Side-chain swaps in a nanobody designed against a DUF1844 domain-containing protein

Target, a DUF1844 domain-containing protein from the Cyanobacteriota/Melainabacteria group: MRNDSDTNIAVPIAQDRLQGLEQELLAAETKYGLQSGEAGLALMALVEFLQTRPGNEERIKRLNERIDEIYEIYKAACEE

Starting nanobody, numbered sequentially along the chain: QVQLQESGGGLVQPGGSLRLSCAASGRTDGILAMSWFRQAPGKEREFVATAIVPGDAAFYADSVQGRFTVSRDNAKNTVYLQMNSLKPEDTAVYYCAIRRRTSSGIILIYWGQGTQVTVSS

Structure prediction before any mutation:
Amino acid sequence: MRNDSDTNIAVPIAQDRLQGLEQELLAAETKYGLQSGEAGLALMALVEFLQTRPGNEERIKRLNERIDEIYEIYKAACEE
Amino acid sequence: QVQLQESGGGLVQPGGSLRLSCAASGRTDGILAMSWFRQAPGKEREFVATAIVPGDAAFYADSVQGRFTVSRDNAKNTVYLQMNSLKPEDTAVYYCAIRRRTSSGIILIYWGQGTQVTVSS
């Protein structure tokens, strides 16, 4: 529940964690590219958080598709 | 189920080194990443390092970049953390974590029980 008397902390802790994860994804995408390993890690962390909450199934599906694209790049590059 | 066995923690003087190991067993198909986190008393658990599976790609928190190295043994599903130039600020319980994706697209995180690293003069 928001509380206007608590300036800059009206966002619940769960909301702060989501916002932080989204910011890290954007930063990774911007610095390293949309299909970078760093973006992949940020996508995984975002899925992990979102799957603990109802109502995110379609978003999780699209994030997993992005993870698949990135994973296939790393898999194809690996000789082991 | 995935079982994680961590080892290698201990007491070390500032400037010293330790090598942590984490071996994964059980259901290990679909592993996407093998990671290290740490938690100091009174603080939230924080990311330290990760290795992307497959391959050699590794990523680090800024606070450990250049001092810590993560590596993997592909054949054994084992991840290592070489910690050099240790500082008192590195004192924490270190946790191994594995991200495994199921065929349904759920990403599961498995955590080890943790191993204590203490850096003290």

All structures and binding effects described here are computational predictions, and none has been measured.

1. The first mutant, P54W/R101P, is compared with the starting nanobody, which serves as the reference. Binder P54 in CDR2 rests against target Y71 and K75, while R101 in CDR3 hydrogen-bonds to target N64 and forms a salt bridge with D68. The result is a large predicted loss. No reliable binding pose emerges. Proline cannot replace arginine's polar contacts and tryptophan may crowd the site, so either swap could be responsible.

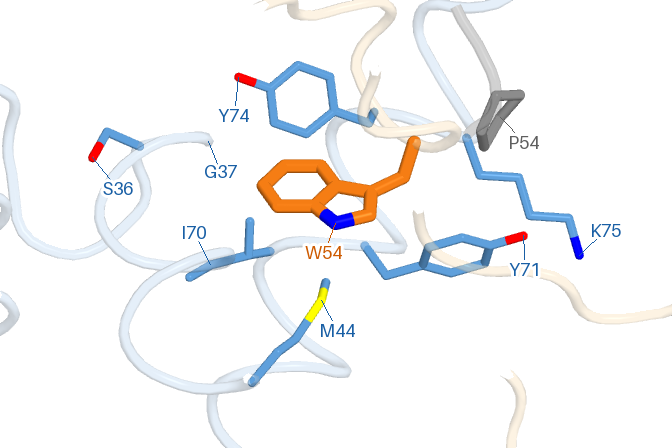
P54W overlaid on the reference pose near target Y71, Y74 and K75, with the old side chain in gray, the new one in orange and target residues in blue. The close-ups each come from a single predicted structure, whose polar contacts are dashed; the discussion ignores those that don't recur across predictions.

2. L32A/G105R changes a CDR1 leucine lying against target M44 and Y71, and a CDR3 glycine whose backbone hydrogen-bonds to target N64. Predicted binding is essentially unchanged, and the reference stays. A32 keeps M44 but no longer reaches Y71. R105 leans on N64 and forms a salt bridge with target D68, and binder R101 picks up target I67. The added contacts may offset the lost ones.

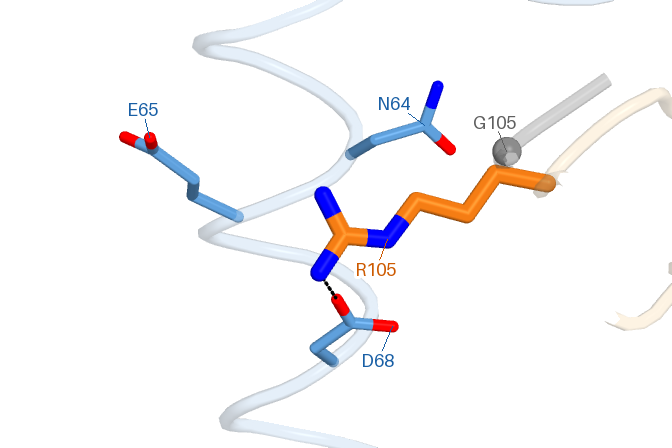
G105R beside target N64, E65 and D68.

3. L32V/R101K shortens both the binder leucine that meets target M44 and Y71 and the arginine that engages target N64 and D68. The predicted effect is strongly negative. The complex cannot be modelled with confidence. Lysine keeps the charge but lacks arginine's broad hydrogen-bonding head, and valine branches closer to the backbone than leucine. The two effects cannot be separated here.

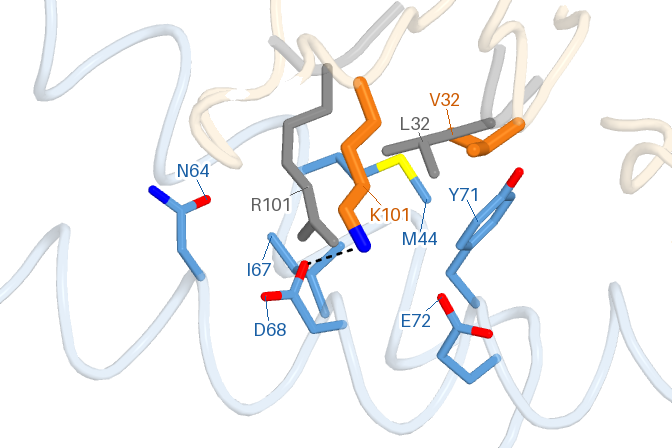
L32V/R101K with target M44, N64, D68 and Y71.

4. I52S/V53I alters neighbors in CDR2, where I52 contacts target Y74 and V53 only grazes target Y71. A predicted loss follows. The mutant has no dependable pose. A small, polar serine would plausibly cover the tyrosine ring poorly, although the extra bulk at binder position 53 may also contribute.

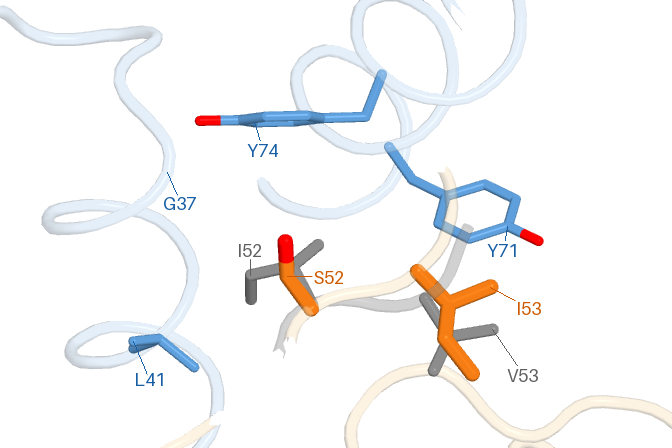
I52S/V53I overlaid on the reference pose near target L41, Y71 and Y74.

5. L32I, on its own, replaces the binder leucine next to target M44 and Y71 with its isomer. The predicted loss is large. No convincing pose is found. Since size and hydrophobicity hardly change, shape is the likely cause. Isoleucine and valine both branch at the beta carbon, which may suit this site or the loop poorly, whereas the unbranched alanine was tolerated in mutant 2.

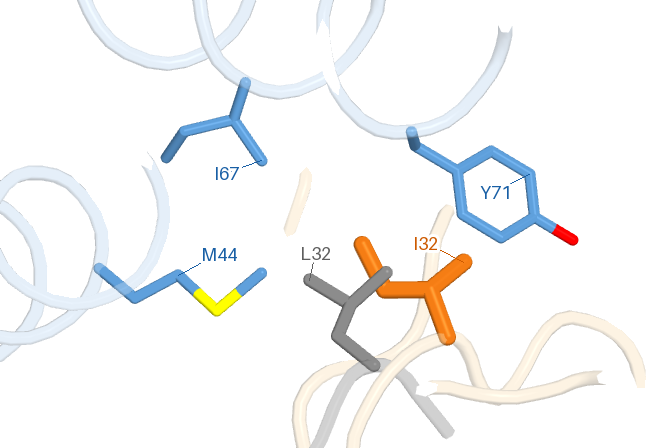
L32I among target M44, I67 and Y71.

6. In V53G/R101H, the binder gives up a valine that brushes target Y71 and the arginine bonded to target N64 and D68. The predicted effect is again strongly negative. The binding geometry is left uncertain. Histidine is short and mostly uncharged, making it a doubtful partner for D68, and glycine may loosen CDR2.

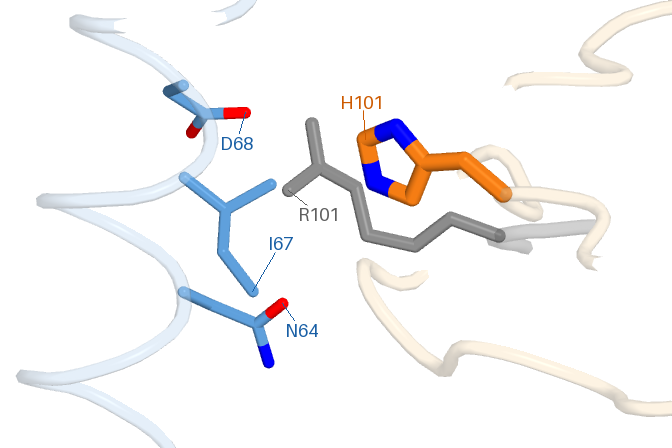
R101H overlaid on the reference pose near target N64, I67 and D68.

7. L32H/P54V changes binder residues that both touch target Y71, with L32 also meeting M44 and P54 also meeting K75. This pair brings a large predicted loss. No trustworthy pose is obtained. A polar ring may fit badly against methionine and tyrosine, and because position 32 has already proved sensitive by itself, the result says little about V54.

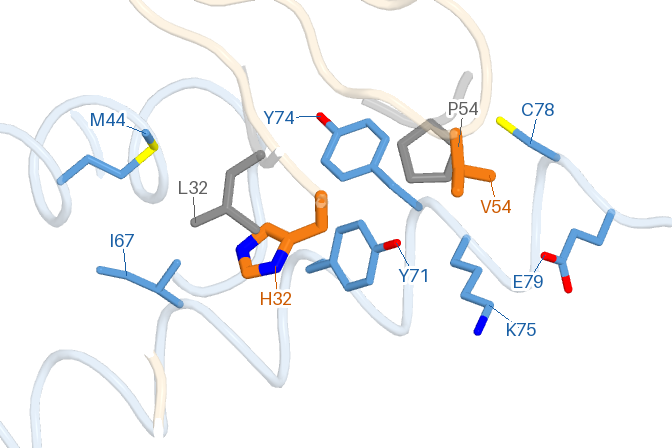
L32H/P54V with target M44, Y71, Y74 and K75.

8. I31P puts proline into CDR1, in place of an isoleucine that has no consistent contact with the target. The predicted effect is negative. The nanobody cannot be placed with confidence. Contacts do not explain this, but proline restricts the backbone and could displace the adjacent binder residue L32.

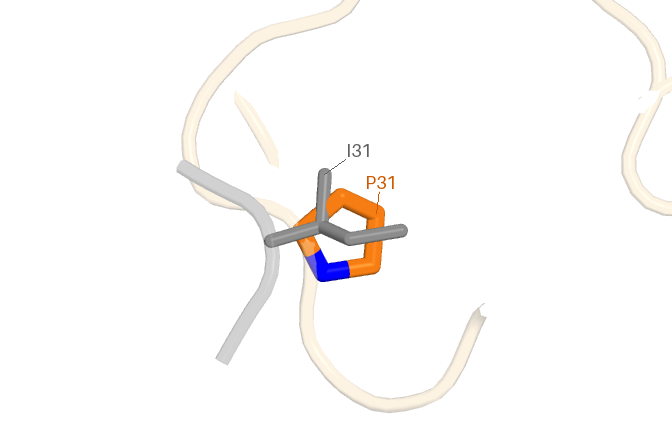
I31P, with no target residue near enough to be drawn.

9. I52D/P54W replaces the CDR2 isoleucine against target Y74 and the proline against target Y71 and K75. The mutant shows a predicted loss. Its pose is unresolved. Burying a carboxylate against an aromatic ring is likely to be costly, and tryptophan may be too large here, though neither swap is tested alone.

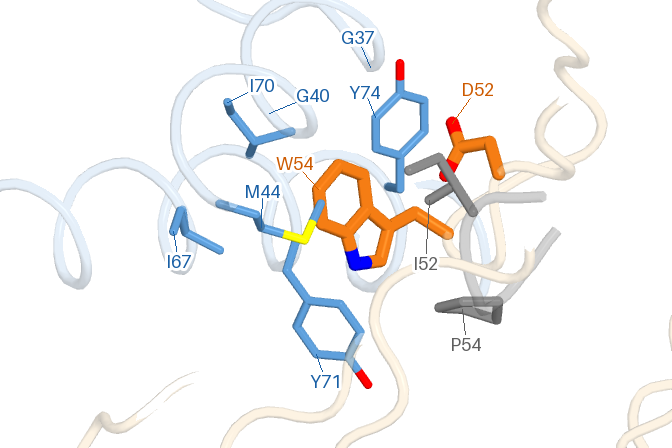
I52D/P54W near target M44, Y71 and Y74.

10. R99T/G105L acts on CDR3. Binder R99 lies along target M44 and E48 and forms a salt bridge with the latter, while the G105 backbone bonds to target N64. The outcome is a predicted loss. There is no reliable pose to inspect. Threonine lacks both the reach and the charge of arginine, and leucine may be a poor match for the polar surface around N64.

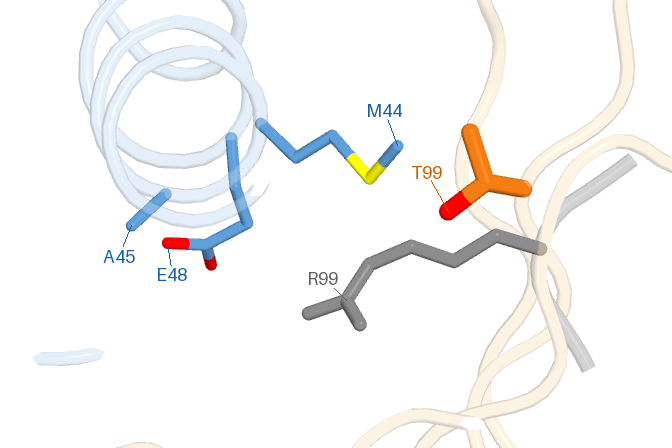
R99T beside target M44, A45 and E48.

11. I109L exchanges the CDR3 isoleucine resting on target E48 for leucine. The predicted effect is neutral, so the swap is not kept. L109 makes only glancing contact with E48. Hydrophobic packing against this glutamate therefore seems to contribute little.

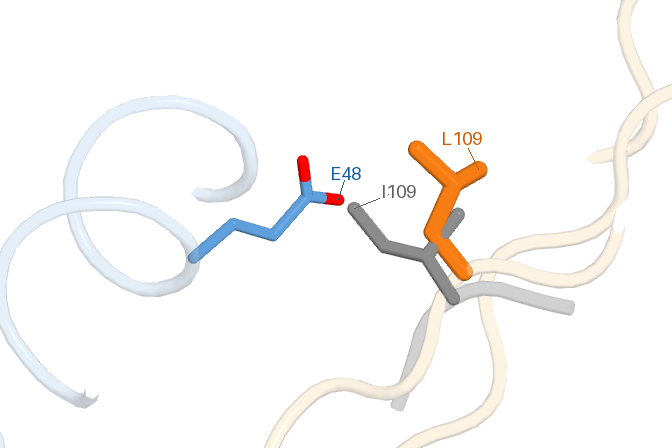
I109L next to target E48.

12. A33L/R101F enlarges a CDR1 alanine that lightly touches target L41 and M44, and replaces the binder arginine paired with target N64 and D68. A large predicted loss results. No credible pose is produced. Phenylalanine can supply neither the hydrogen bond nor the salt bridge, and leucine may not fit at position 33. Every mutant lacking R101 has fared very poorly, which suggests that it matters, although each carries a second swap.

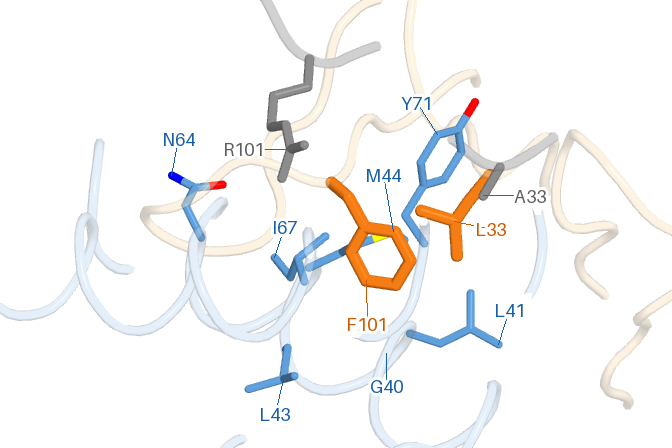
A33L/R101F overlaid on the reference pose near target L41, M44, N64 and I67.

13. G105N/I106W changes the CDR3 glycine whose backbone bonds to target N64 and an isoleucine at the fringe of target Q51. There is no appreciable predicted gain or loss, and the reference stands. N105 preserves the backbone hydrogen bond, and W106 lies more fully against Q51. Glycine is evidently not required at 105, and the extra contact with Q51 brings no apparent benefit in this pair.

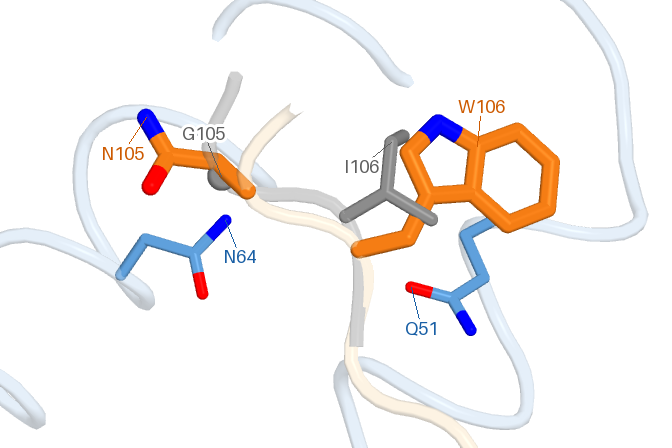
G105N/I106W with target Q51 and N64.

14. I107D introduces a charge at a CDR3 position that nestles against target M44, V47 and E48 and makes a backbone hydrogen bond to target Q51. Predicted binding stays about level, and the swap is dropped. The pose shifts, however, leaving D107 against target N64 and close to the like charge of D68. Binder A33, F37 and F47 gain contact with target Y71, L41 and G37, respectively, while binder L32, P54 and F59 lose target M44, Y71 and E38. The rearrangement may compensate for the swap, so this is no evidence that aspartate suits the original site.

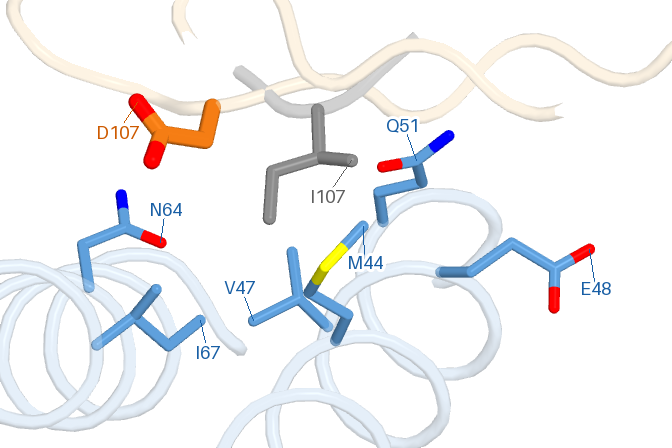
I107D with target M44, V47, E48, Q51 and N64.

15. I52T alone replaces the CDR2 isoleucine touching target Y74 with a smaller residue bearing a hydroxyl group. The predicted effect is strongly negative. No well-defined pose remains. Threonine keeps the beta branch, so reduced size or added polarity is the probable cause. This agrees with the serine and aspartate mutants and points to a need for a hydrophobic side chain.

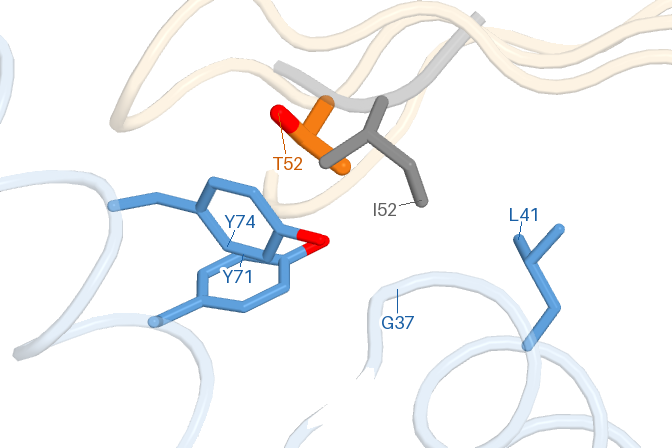
I52T near target L41, Y71 and Y74.

16. F59I/I109T replaces a CDR2 phenylalanine covering target G37, E38 and L41, and the CDR3 isoleucine on target E48. This mutant gives a predicted gain and becomes the reference. I59 covers the same target residues, while T109 hydrogen-bonds to E48 through both backbone and side chain. Binder R99 shifts its packing from target E48 to A45, and the bond from binder G105 to target N64 is lost. A hydroxyl plausibly suits the glutamate better than a hydrocarbon does, but I59 may share the credit.

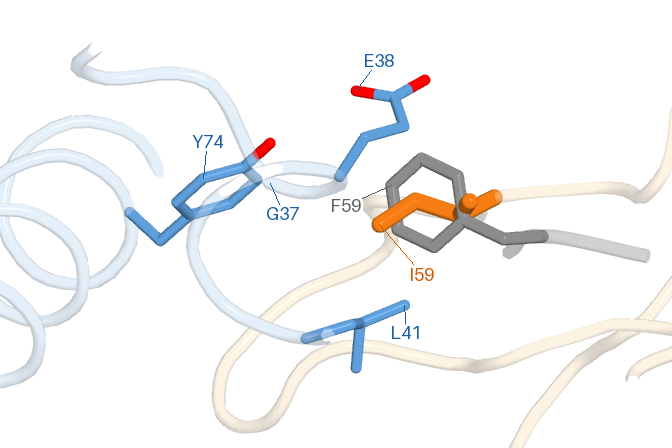
F59I beside target G37, E38 and L41.

17. P54V/L108W is built on that reference, in which binder P54 contacts target Y71, K75 and C78, and L108 in CDR3 just reaches target E48. The predicted effect is positive, and both swaps are carried forward. V54 retains Y71 and K75 but not C78, and W108 only skims E48 and Q51. Binder G105 regains its bond to target N64, while binder R99 loses its salt bridge with E48. These contacts offer no clear explanation, and a change in loop conformation is one possibility. The acceptance of V54 here suggests that L32H was the main problem in mutant 7.

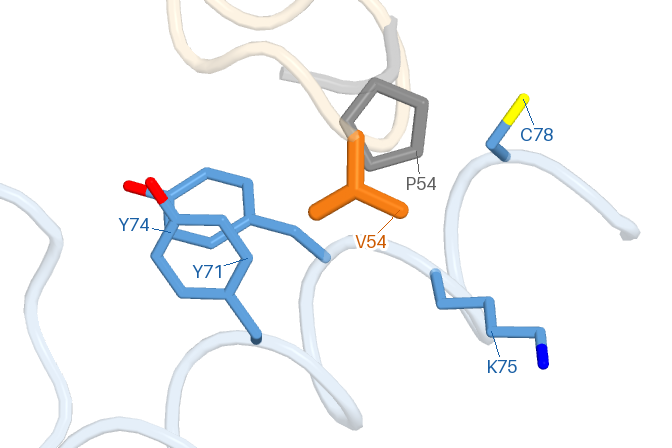
P54V with target Y71, Y74, K75 and C78.

18. G105D/T109R places charges in CDR3, at the glycine bonded to target N64 and the threonine bonded to target E48. The pair produces a large predicted loss, and the reference is retained. The pose can no longer be assigned with confidence. Aspartate may be repelled by target D68, which R105 reached in mutant 2. Arginine could in principle pair with E48, but may be too long to reproduce threonine's close hydrogen bonds.

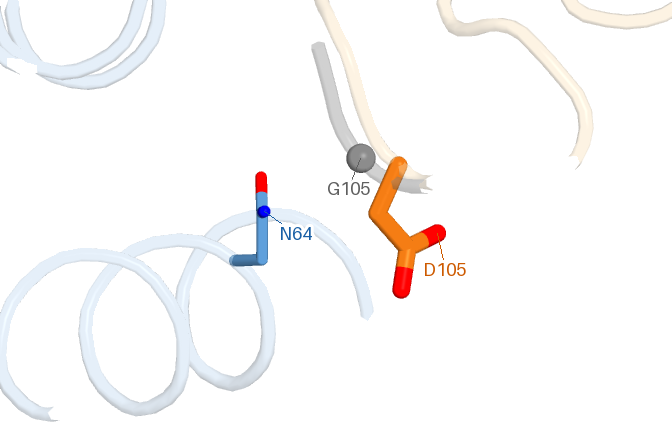
G105D next to target N64.

19. I52L moves the branch point of a CDR2 side chain that, in the current reference, contacts target Y71. A predicted gain follows, and the swap is kept. L52 reaches target L41 and Y74 as well as Y71, and binder V54 now also meets Y74. Leucine appears to fill this hydrophobic patch more completely than isoleucine, while avoiding the polarity of serine, threonine and aspartate.

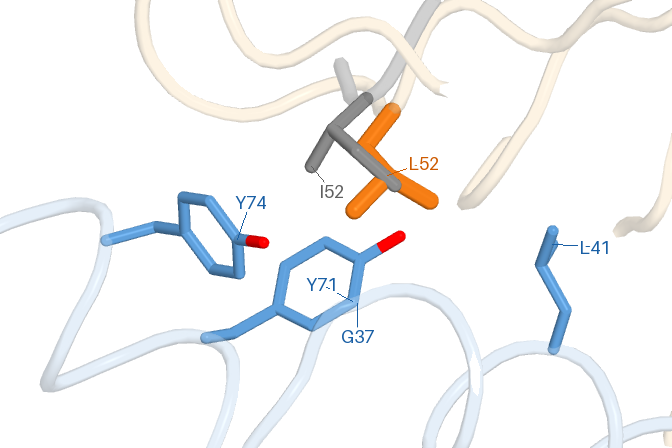
I52L among target L41, Y71 and Y74.

The best design overall is mutant 19, which carries I52L/P54V/F59I/L108W/I109T. It has a confidently modelled interface and shows a large predicted gain over the starting nanobody.

Final nanobody: QVQLQESGGGLVQPGGSLRLSCAASGRTDGILAMSWFRQAPGKEREFVATALVVGDAAIYADSVQGRFTVSRDNAKNTVYLQMNSLKPEDTAVYYCAIRRRTSSGIIWTYWGQGTQVTVSS

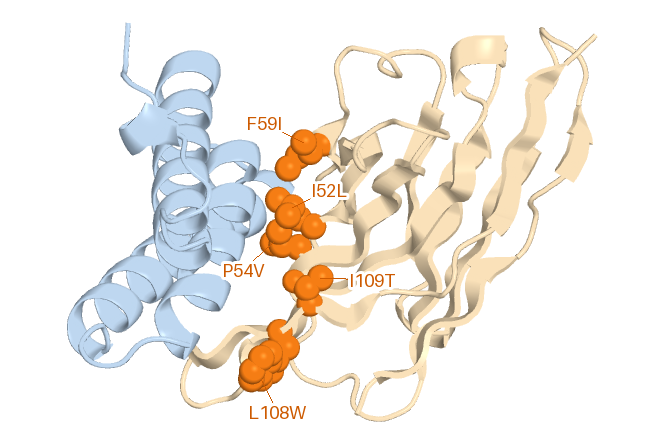
The whole final complex, with the target in pale blue, the binder in pale orange and side chains that differ from the start as orange spheres.

On this helical target, the predictions favor close hydrophobic coverage of L41, M44, Y71 and Y74. Binder L32 spans M44 and Y71 and adds a backbone hydrogen bond to Y71, while L52 links L41 with both tyrosines. Leucine is favored over isoleucine at both positions, each on the evidence of a single swap. Compact binder residues T50, V54, A57 and I59, together with framework F47, complete this surface, and I107 covers target M44 and V47.

At the polar edge, the predictions favor arginine at binder position 101 for target N64 and D68, and threonine at 109 for target E48, although neither is isolated by a single swap. The backbones of binder G105 and I107 bond to target N64 and Q51, and framework D62 forms a salt bridge with target K31. Binder R99 lies over target M44 and A45, and its salt bridge with E48 appears dispensable.

The clearest swaps to avoid in the binder, according to the predictions, are proline at 31, isoleucine at 32 and threonine at 52. Paired swaps also argue, less directly, against other polar residues at 52, valine or histidine at 32, tryptophan at 54, any tested replacement of R101, and the combinations R99T/G105L and G105D/T109R.